# Design review: a nanobody against a Poribacteria nucleotidyltransferase

An arginine on one of the target's loops stood out at this site, meeting a tyrosine, a tryptophan and an aspartate of the starting nanobody at once. The target was a nucleotidyltransferase from a Poribacteria bacterium, possibly a single domain of it.

Target sequence: MKLADIQKTLAESKDEIRREYKAEIQGIFGSYARGDFHADSDLDLLADFGESASLFDLVGLEEFLEAQFGCKVDVVSRRALRKEVRDAVAKEMVRL

Starting nanobody (VHH): QVQLQESGGGLVQAGGSLRLSCAASGSIINLNTNGWYRQAPGKQRELLASIISSNNKIYADSVKDRFTISRDNAKNTVYLQINSLKPEDTAVYYCNSGLGSPSILQPDYWGQGTQVTVSS

A model of the two together, with the target as the first chain:
Amino acid sequence: MKLADIQKTLAESKDEIRREYKAEIQGIFGSYARGDFHADSDLDLLADFGESASLFDLVGLEEFLEAQFGCKVDVVSRRALRKEVRDAVAKEMVRL
Amino acid sequence: QVQLQESGGGLVQAGGSLRLSCAASGSIINLNTNGWYRQAPGKQRELLASIISSNNKIYADSVKDRFTISRDNAKNTVYLQINSLKPEDTAVYYCNSGLGSPSILQPDYWGQGTQVTVSS
């Protein structure tokens, strides 16, 4: 699956993701962003979650996106990362 | 509470290697971020490497060809292999672990640090 197809699907799902999972996806990082992914690679996404979001929202979002893309999806909350790590992720991230 | 203990530091000649270990103990529940940092006297603490998801690792550009982070989940231990050491790598090396919440930053944990000294 090409990076552009992933970006398009995420953009099309933006309102549903916000409504159903209290989240806004900020970007794609990891192997998909670097361009060194394989068929078995995880899709790594950085997201902001609203104040009322729980672990159920995060897991639900991962499962929703896994069904959309047919690969394992790891959603990482931006607020759960230290600033230094957020800055490092931002350098390689493809923004949506 | 989680306690982190670094080990493996010491004095090494330039060009040498060390393997730093960070063992976690206490109330451990799948810590989801693990990182290594260093701080030289008079400088700010800098990120070296982090494991930020099940298989995703981030490295600072200055060390990405020489340092390797890894985790042994059975031992609750995170490692930093530091190769081709230079005098400018002299610093106290700290490990950090955190448990992320989707909505707020949870308290994170730091070790006390291990000194790495690289002689010419």
């Amino acid at each position: 699956m090409k990076l552009a197809d992933i970006q398009k699907t995420l953009a099309e799902s933006k309102d549903e993701i916000r409504r159903e999972y209290k989240a806004e996806i900020q970007g794609i990082f990891g192997s998909y962003a670097r361009g060194d992914f394989h068929a078995d690679s995880d899709l790594d996404l950085l997201a902001d979650f609203g104040e009322s979001a729980s672990l159920f929202d995060l897991v639900g979002l991962e499962e929703f996106l896994e069904a959309q893309f047919g690969c394992k999806v790891d959603v990482v909350s931006r607020r759960a990362l230290r600033k230094e790590v957020r800055d490092a992720v931002a350098k390689e991230m493809v923004r949506l | 509470q989680v306690q982190l203990q670094e080990s493996g530091g010491g004095l090494v000649q330039a060009g040498g290697s060390l393997r730093l270990s960070c063992a976690a103990s206490g109330s451990i529940i799948n810590l989801n971020t693990n990182g290594w940092y260093r701080q030289a006297p008079g400088k700010q603490r800098e990120l070296l490497a982090s494991i930020i998801s099940s298989n995703n690792k981030i490295y600072a550009d200055s060390v990405k060809d020489r340092f390797t982070i890894s985790r042994d989940n059975a031992k609750n231990t995170v490692y930093l292999q530091i190769n081709s050491l230079k005098p400018e790598d002299t610093a106290v090396y700290y490990c950090n672990s955190g448990l992320g919440s989707p909505s707020i930053l949870q308290p994170d944990y730091w070790g006390q640090g291990t000194q790495v000294t690289v002689s010419s």

Nothing was tested at the bench, so all structures and binding effects are predictions. Numbering is sequential along each chain, with no antibody scheme, and makes that arginine R82. Each round changed the baseline, meaning the best binder up to that point.

## CDR3 and CDR2 at the starting interface

Round 1 made G100L/P102E in CDR3. G100 had grazed target A80, while P102 lay against target F49, S54, L55 and L58 and made a backbone hydrogen bond to S77. This binder was predicted to roughly match the baseline, which stayed in place. Both new residues met target L55, L100 by packing and E102 through its backbone. The leucine may have offset the lost proline packing.

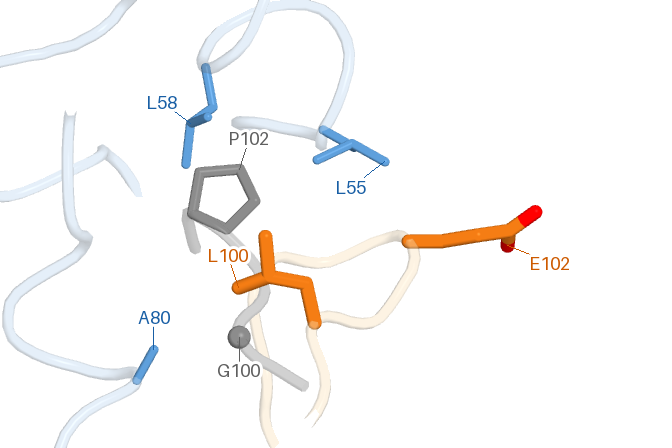
G100L/P102E near target L55, L58 and A80, with the old binder laid onto the new pose (old side chains gray, new ones orange, target residues blue). These views use one predicted model apiece and draw its polar contacts as dashes; the description keeps to bonds found in a majority of the models.

Round 2 tried I58R/S101F. I58 had rested on target A88 and V89, and S101 had brushed S77 and A80. The changes severely compromised predicted affinity, and no reliable pose emerged. A charge on a nonpolar patch or a bulky ring in CDR3 could be responsible.

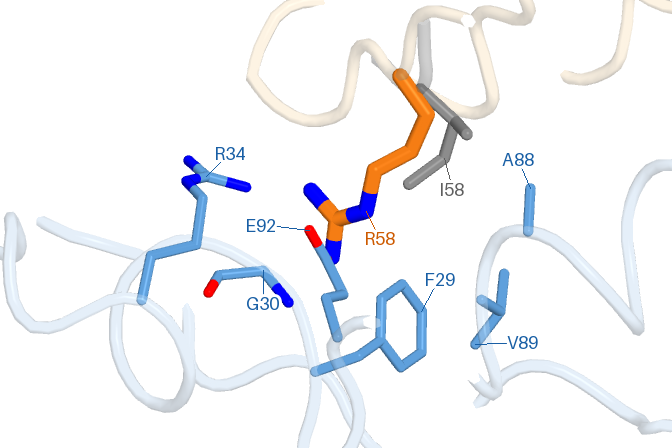
I58R laid onto the earlier pose, near target A88, V89 and E92.

Round 3 brought I52W/S53H to CDR2, where I52 had contacted target F29 and L81, and S53 target D74. Predicted binding moved sharply downward. The variant could not be placed with confidence, so crowding by the larger rings is only a guess.

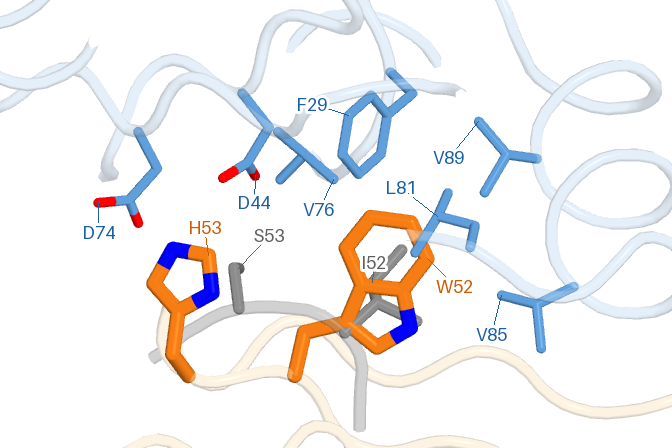
I52W/S53H laid onto the earlier pose, near target F29, D74 and L81.

Round 4 made S53N/S103R. S53 had sat against target D74, and S103 against target E51, with a backbone hydrogen bond to R79. This binder was predicted to outbind the baseline, and both changes were kept. R103 packed against target A53 and hydrogen-bonded to its backbone, while N53 only skimmed target D74 and V76. The new bond may have helped, but neither change was isolated.

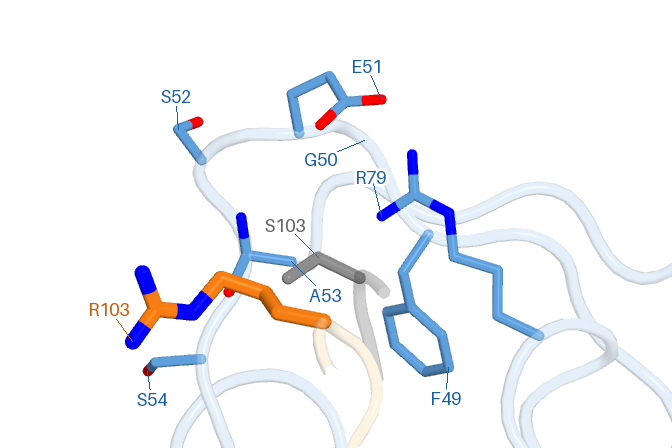
S103R beside target E51, A53 and R79.

Round 5 tried P102E/Q106T. P102 had covered target F49, S54 and L58, whereas Q106 had no lasting contact. The pair compromised modelled affinity. Neither new residue held on to the target, and glutamate probably suited this largely nonpolar patch poorly.

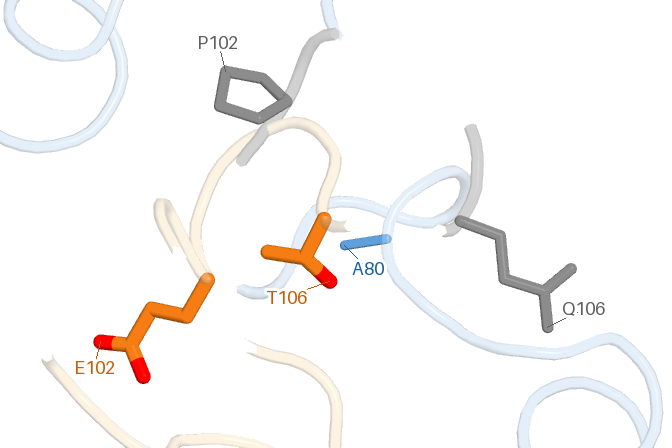
P102E/Q106T near target A80, with the old binder laid onto the new pose.

Round 6 made S50G/N53F. S50 had leaned on target V85, and N53 lightly on D74 and V76. The predicted direction was steeply downward, with no trustworthy pose to explain it. Glycine may have loosened CDR2, or phenylalanine may not have fitted.

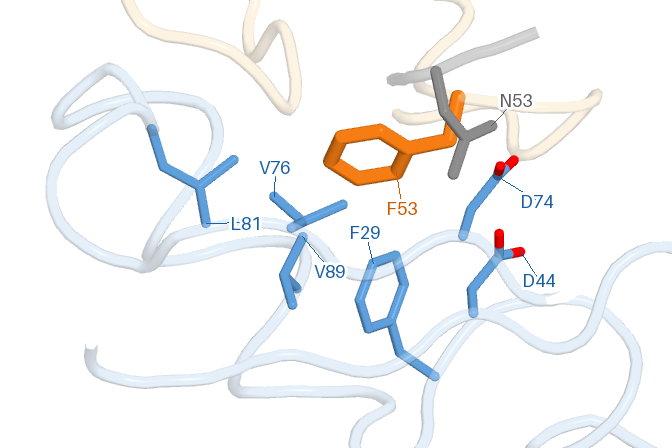
N53F among target D44, D74 and V76.

## The R82 loop, the aspartate cluster and their neighbours

Round 7 introduced G98I/I104L. G98 had lacked a stable contact, and I104 had just reached target R79. This binder outbound the baseline in the prediction and replaced it. I98 settled against target A80 and R82, and L104 against target E51 and R79. Binder T33 and I52 also picked up target L81, and binder Y37 packed against R82. The gain plausibly came from burying more surface, since even arginine offers a nonpolar stalk.

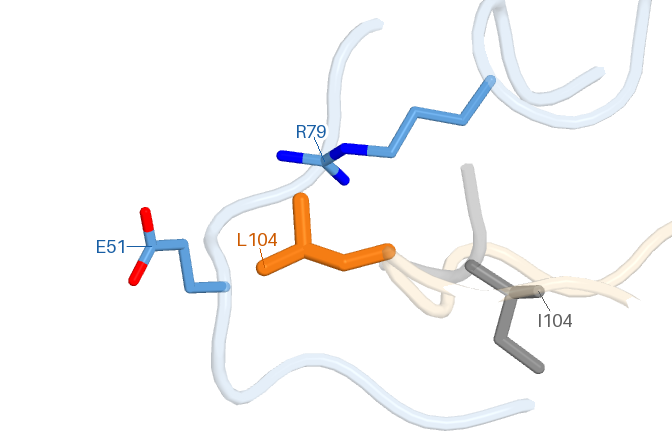
I104L near target E51 and R79, with the old binder laid onto the new pose.

Round 8 tried N32V/N55R. N32 had no regular partner, and N55 had grazed target D42. The changes compromised predicted affinity. R55 formed salt bridges with target D42 and D74 but approached the positive K72, and V32 hardly reached target A80. Repulsion, or losses elsewhere such as binder T33 leaving target L81, may have outweighed the bridges.

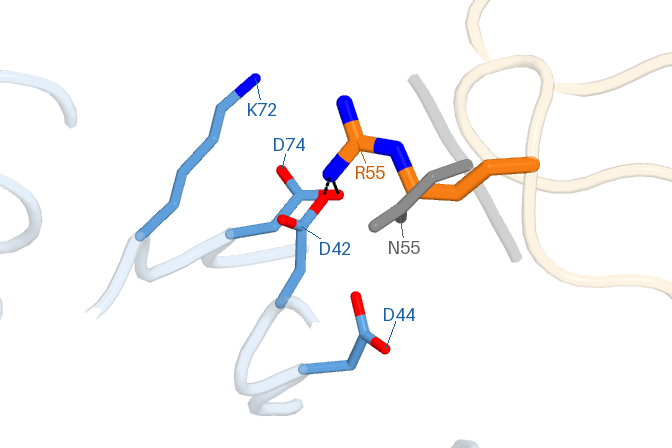
N55R among target D42, D44, K72 and D74.

Round 9 made P102V/Q106V. P102 had nestled among target F49, A53, S54, L55 and L58, and Q106 had skimmed R79 and A80. Computed binding went down. V102 retained most of the patch but lost target L55, and packing on target L81 and R82 thinned. Valine may not hold the loop as proline's ring does.

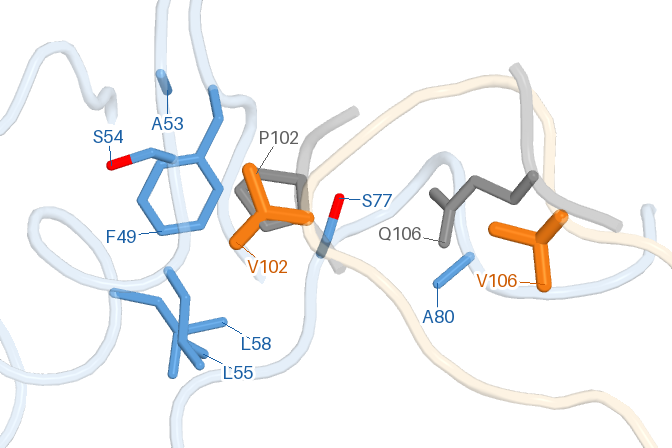
P102V/Q106V near target F49, L55, L58 and A80.

Round 10 combined T33V/N55R/N56V/Q106V. T33 had touched target L81, and N56 target F29 and D44, hydrogen-bonding to the latter. N55 had marginal contact with target D42, as Q106 did with R79 and A80. This binder was predicted to outbind the baseline, and all four changes were carried forward.

R55 now bridged target D42, D44 and D74 without nearing K72. V56 lay on target F29 and G30, V33 stayed on L81, and V106 had no steady partner. Replacing N56 may have freed target D44 for the arginine, which would fit the different result in round 8, although no single change can take the credit.

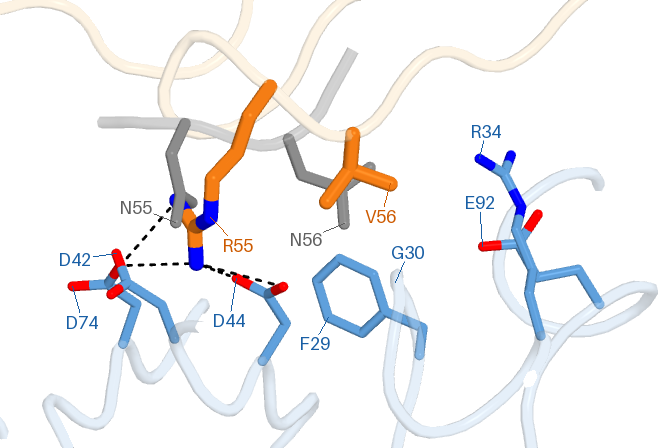
N55R/N56V against target F29, G30, D42, D44 and D74.

Round 11 was the reversion R103S, by which point R103 only brushed target E51, S52 and A53. The change boosted predicted affinity and was kept. S103 grazed target A53 and binder I98 picked up packing on target A80, though binder R45 came near the like-charged R82. A long, flexible side chain with so little contact may have been a liability. In hindsight, N53 may have supplied the gain in round 4.

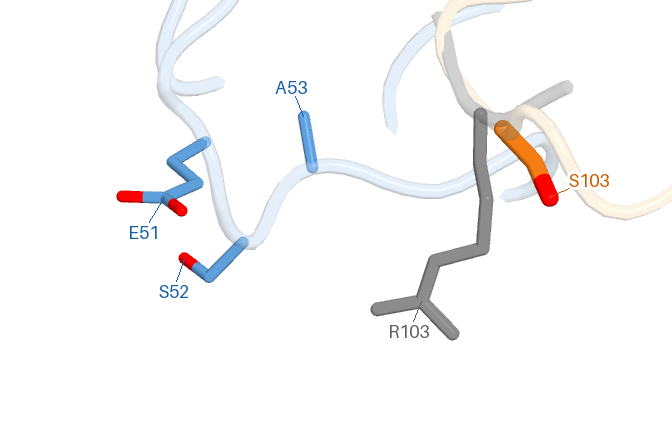
R103S beside target E51, S52 and A53.

## The L55 and S77 surface and the V89 helix

Round 12 made G100L/S101G. G100 had shared a backbone hydrogen bond with target S77, and S101 had lain loosely by target L55, L58, S77 and A80. This binder was predicted to underperform the baseline. L100 packed against target L55, which G101 only grazed, and binder N53 lost target D44 and D74. Altering CDR3 apparently disturbed CDR2 as well.

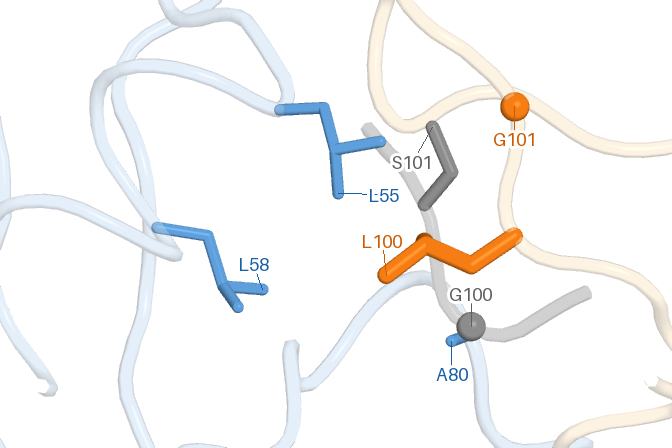
G100L/S101G near target L55, L58 and A80, with the old binder laid onto the new pose.

Round 13 tried I58V/P102V. I58 had rested on target V89, and P102 on target F49, A53, S54, L58 and S77. The pair greatly compromised modelled affinity. V58 shifted to target A88, V102 lost A53 and S77, and the hydrogen bonds from binder N53 and G100 disappeared. Small changes in shape may have unseated both loops.

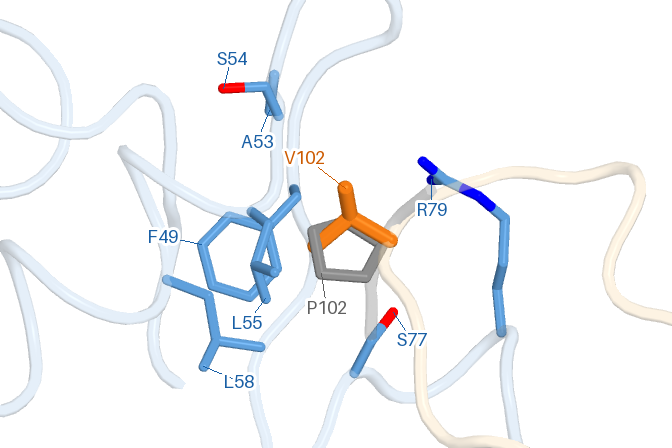
P102V among target F49, A53, S54, L58 and S77.

Round 14 made L99F/S101N/P102S/S103R. P102 had occupied its usual patch, while L99, S101 and S103 made only glancing contacts, including target A80 and A53. Predicted binding moved downward. N101 met target L58 and bonded to the V75 backbone, and R103 bonded to the target E51 backbone but neared the positive R79. F99 and S102 scarcely touched the target. The new bonds probably failed to repay the lost proline packing.

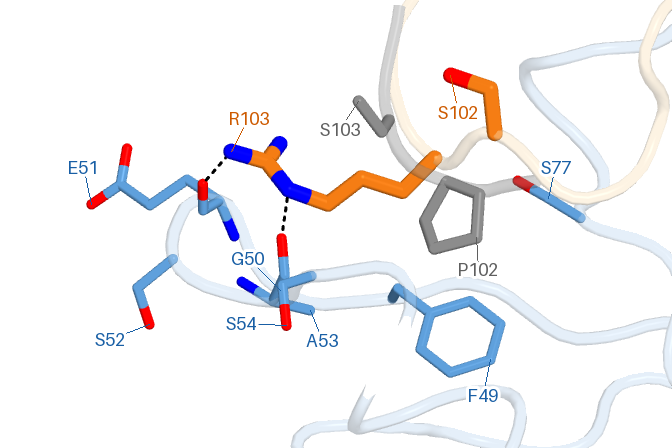
P102S/S103R near target F49, E51, A53 and S77.

Round 15 combined V33A/V56N/S101G/P102E. V33 had contacted target L81, V56 target F29 and G30, and P102 the F49 patch, with S101 loosely alongside. This binder was predicted to fall far short of the baseline. N56 regained its bond to target D44 as binder N53 lost its own. A33 and G101 made faint contact, and E102 had only a backbone bond to target L55. Lost packing and a looser CDR3 probably both contributed.

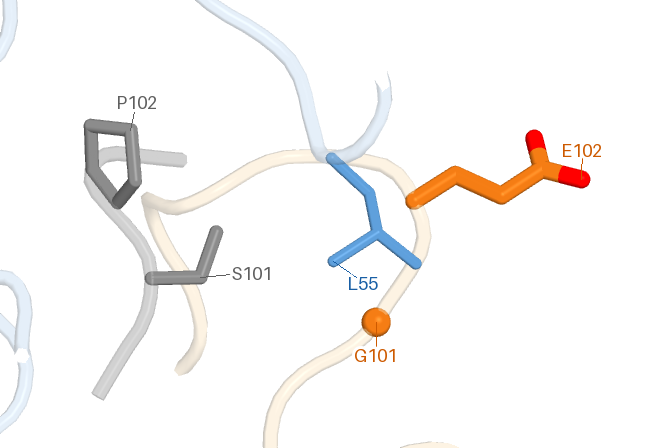
S101G/P102E near target L55, with the old binder laid onto the new pose.

Round 16 tried G100L/P102V, replacing the glycine bonded to target S77 and the proline on the F49 patch. The changes compromised computed affinity. L100 packed against target L55, V102 bonded to its backbone, and binder L104 took over target F49, A53 and S54. This rearrangement may have cost more than it gained, as binder I98 left target R82 and binder N53 left D44 and D74.

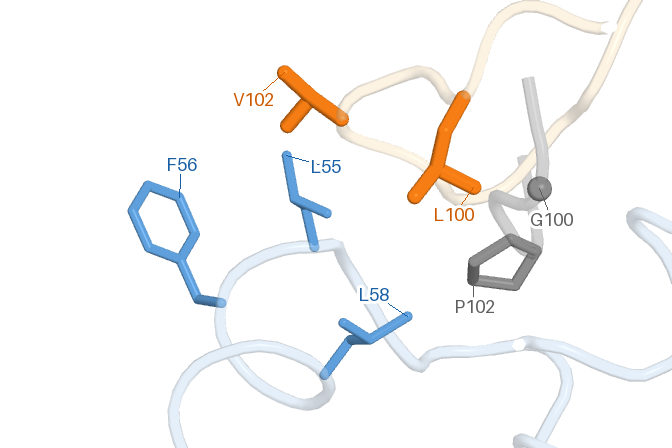
G100L/P102V near target L55, F56 and L58, with the old binder laid onto the new pose.

Round 17 made I58V/S101G, where I58 had lain on target V89 and S101 had hovered by L55, L58, S77 and A80. The predicted direction was sharply downward. V58 again moved to target A88, G101 made little contact, and binder N53 and G100 lost their hydrogen bonds. Either the shorter side chain or the freer loop could have been the cause.

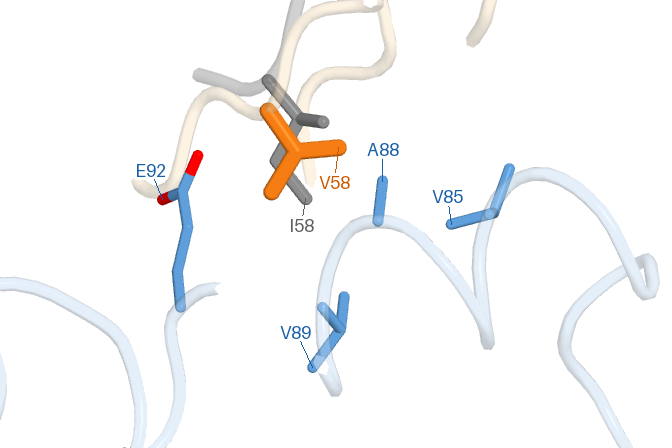
I58V near target V85, A88, V89 and E92.

Round 18 made S101G alone, removing that same lightly touching serine. This binder was predicted to underperform the baseline by a wide margin. G101 still grazed the target, but binder I52 lost target F29, N53 its bond to target D44, and P102 traded target S77 for L55. Serine probably mattered by restraining the loop. This change could account for round 17 by itself, and the milder loss in round 12 suggests that L100 partly compensated for it.

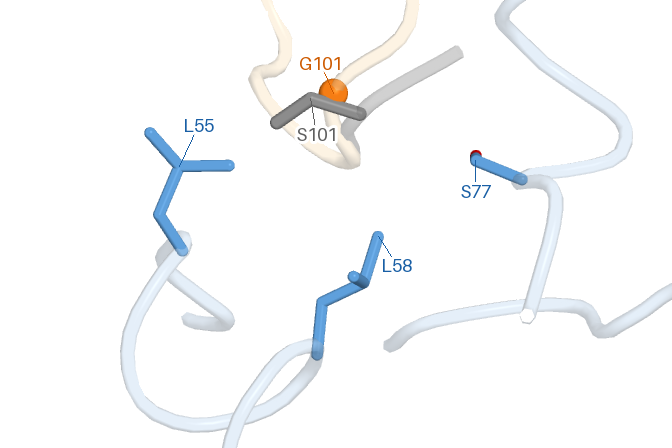
S101G near target L55, L58 and S77.

Round 19 tried L31I/P102V. L31 had no persistent contact, while P102 had filled the F49 patch and made a backbone hydrogen bond to target R79. The pair severely compromised predicted affinity. I31 remained unengaged, V102 lost target S77 and R79, and CDR2 contacts shifted, including loss of the bond from N53 to target D44. The proline's removal is the likelier cause, although it was not isolated.

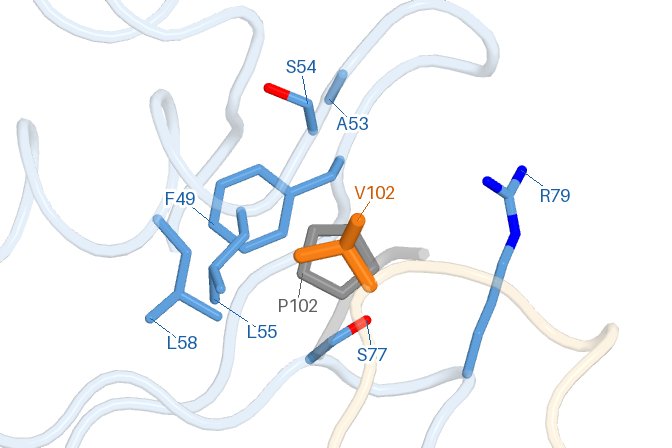
P102V among target F49, L58, S77 and R79.

## The interface as a whole

The best design came from round 11 and carried T33V/S53N/N55R/N56V/G98I/I104L/Q106V. It was predicted to bind far better than the start, with a confidently modelled interface.

Final sequence: QVQLQESGGGLVQAGGSLRLSCAASGSIINLNVNGWYRQAPGKQRELLASIINSRVKIYADSVKDRFTISRDNAKNTVYLQINSLKPEDTAVYYCNSILGSPSLLVPDYWGQGTQVTVSS

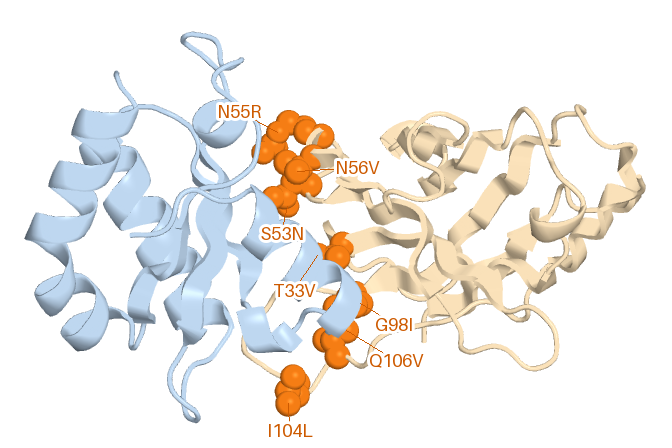
The final complex, with the target pale blue, the binder pale orange and side chains that differ from the start as orange spheres.

In CDR3, the predictions favor P102 on target F49, A53, S54, L58 and S77, with S101 beside it and G100 bonded to the S77 backbone. Around target R82 they favor the aliphatic I98, the aromatic Y37 and W110, and a salt bridge from D108. At the target's D42, D44 and D74 they favor the polar N53 and positive R55, accompanied by V56. Modest nonpolar side chains cover most of the rest: I52 and V56 on target F29, V33 on L81, L47 on V85 and I58 on V89.

The predictions argue most directly against glycine at binder position 101. They also disfavor replacing P102, which was always tried with other changes and at best broke even. Less certainly, they discourage large rings at binder positions 52, 53 and 101, arginine at 58, and a loosely engaged arginine at 103.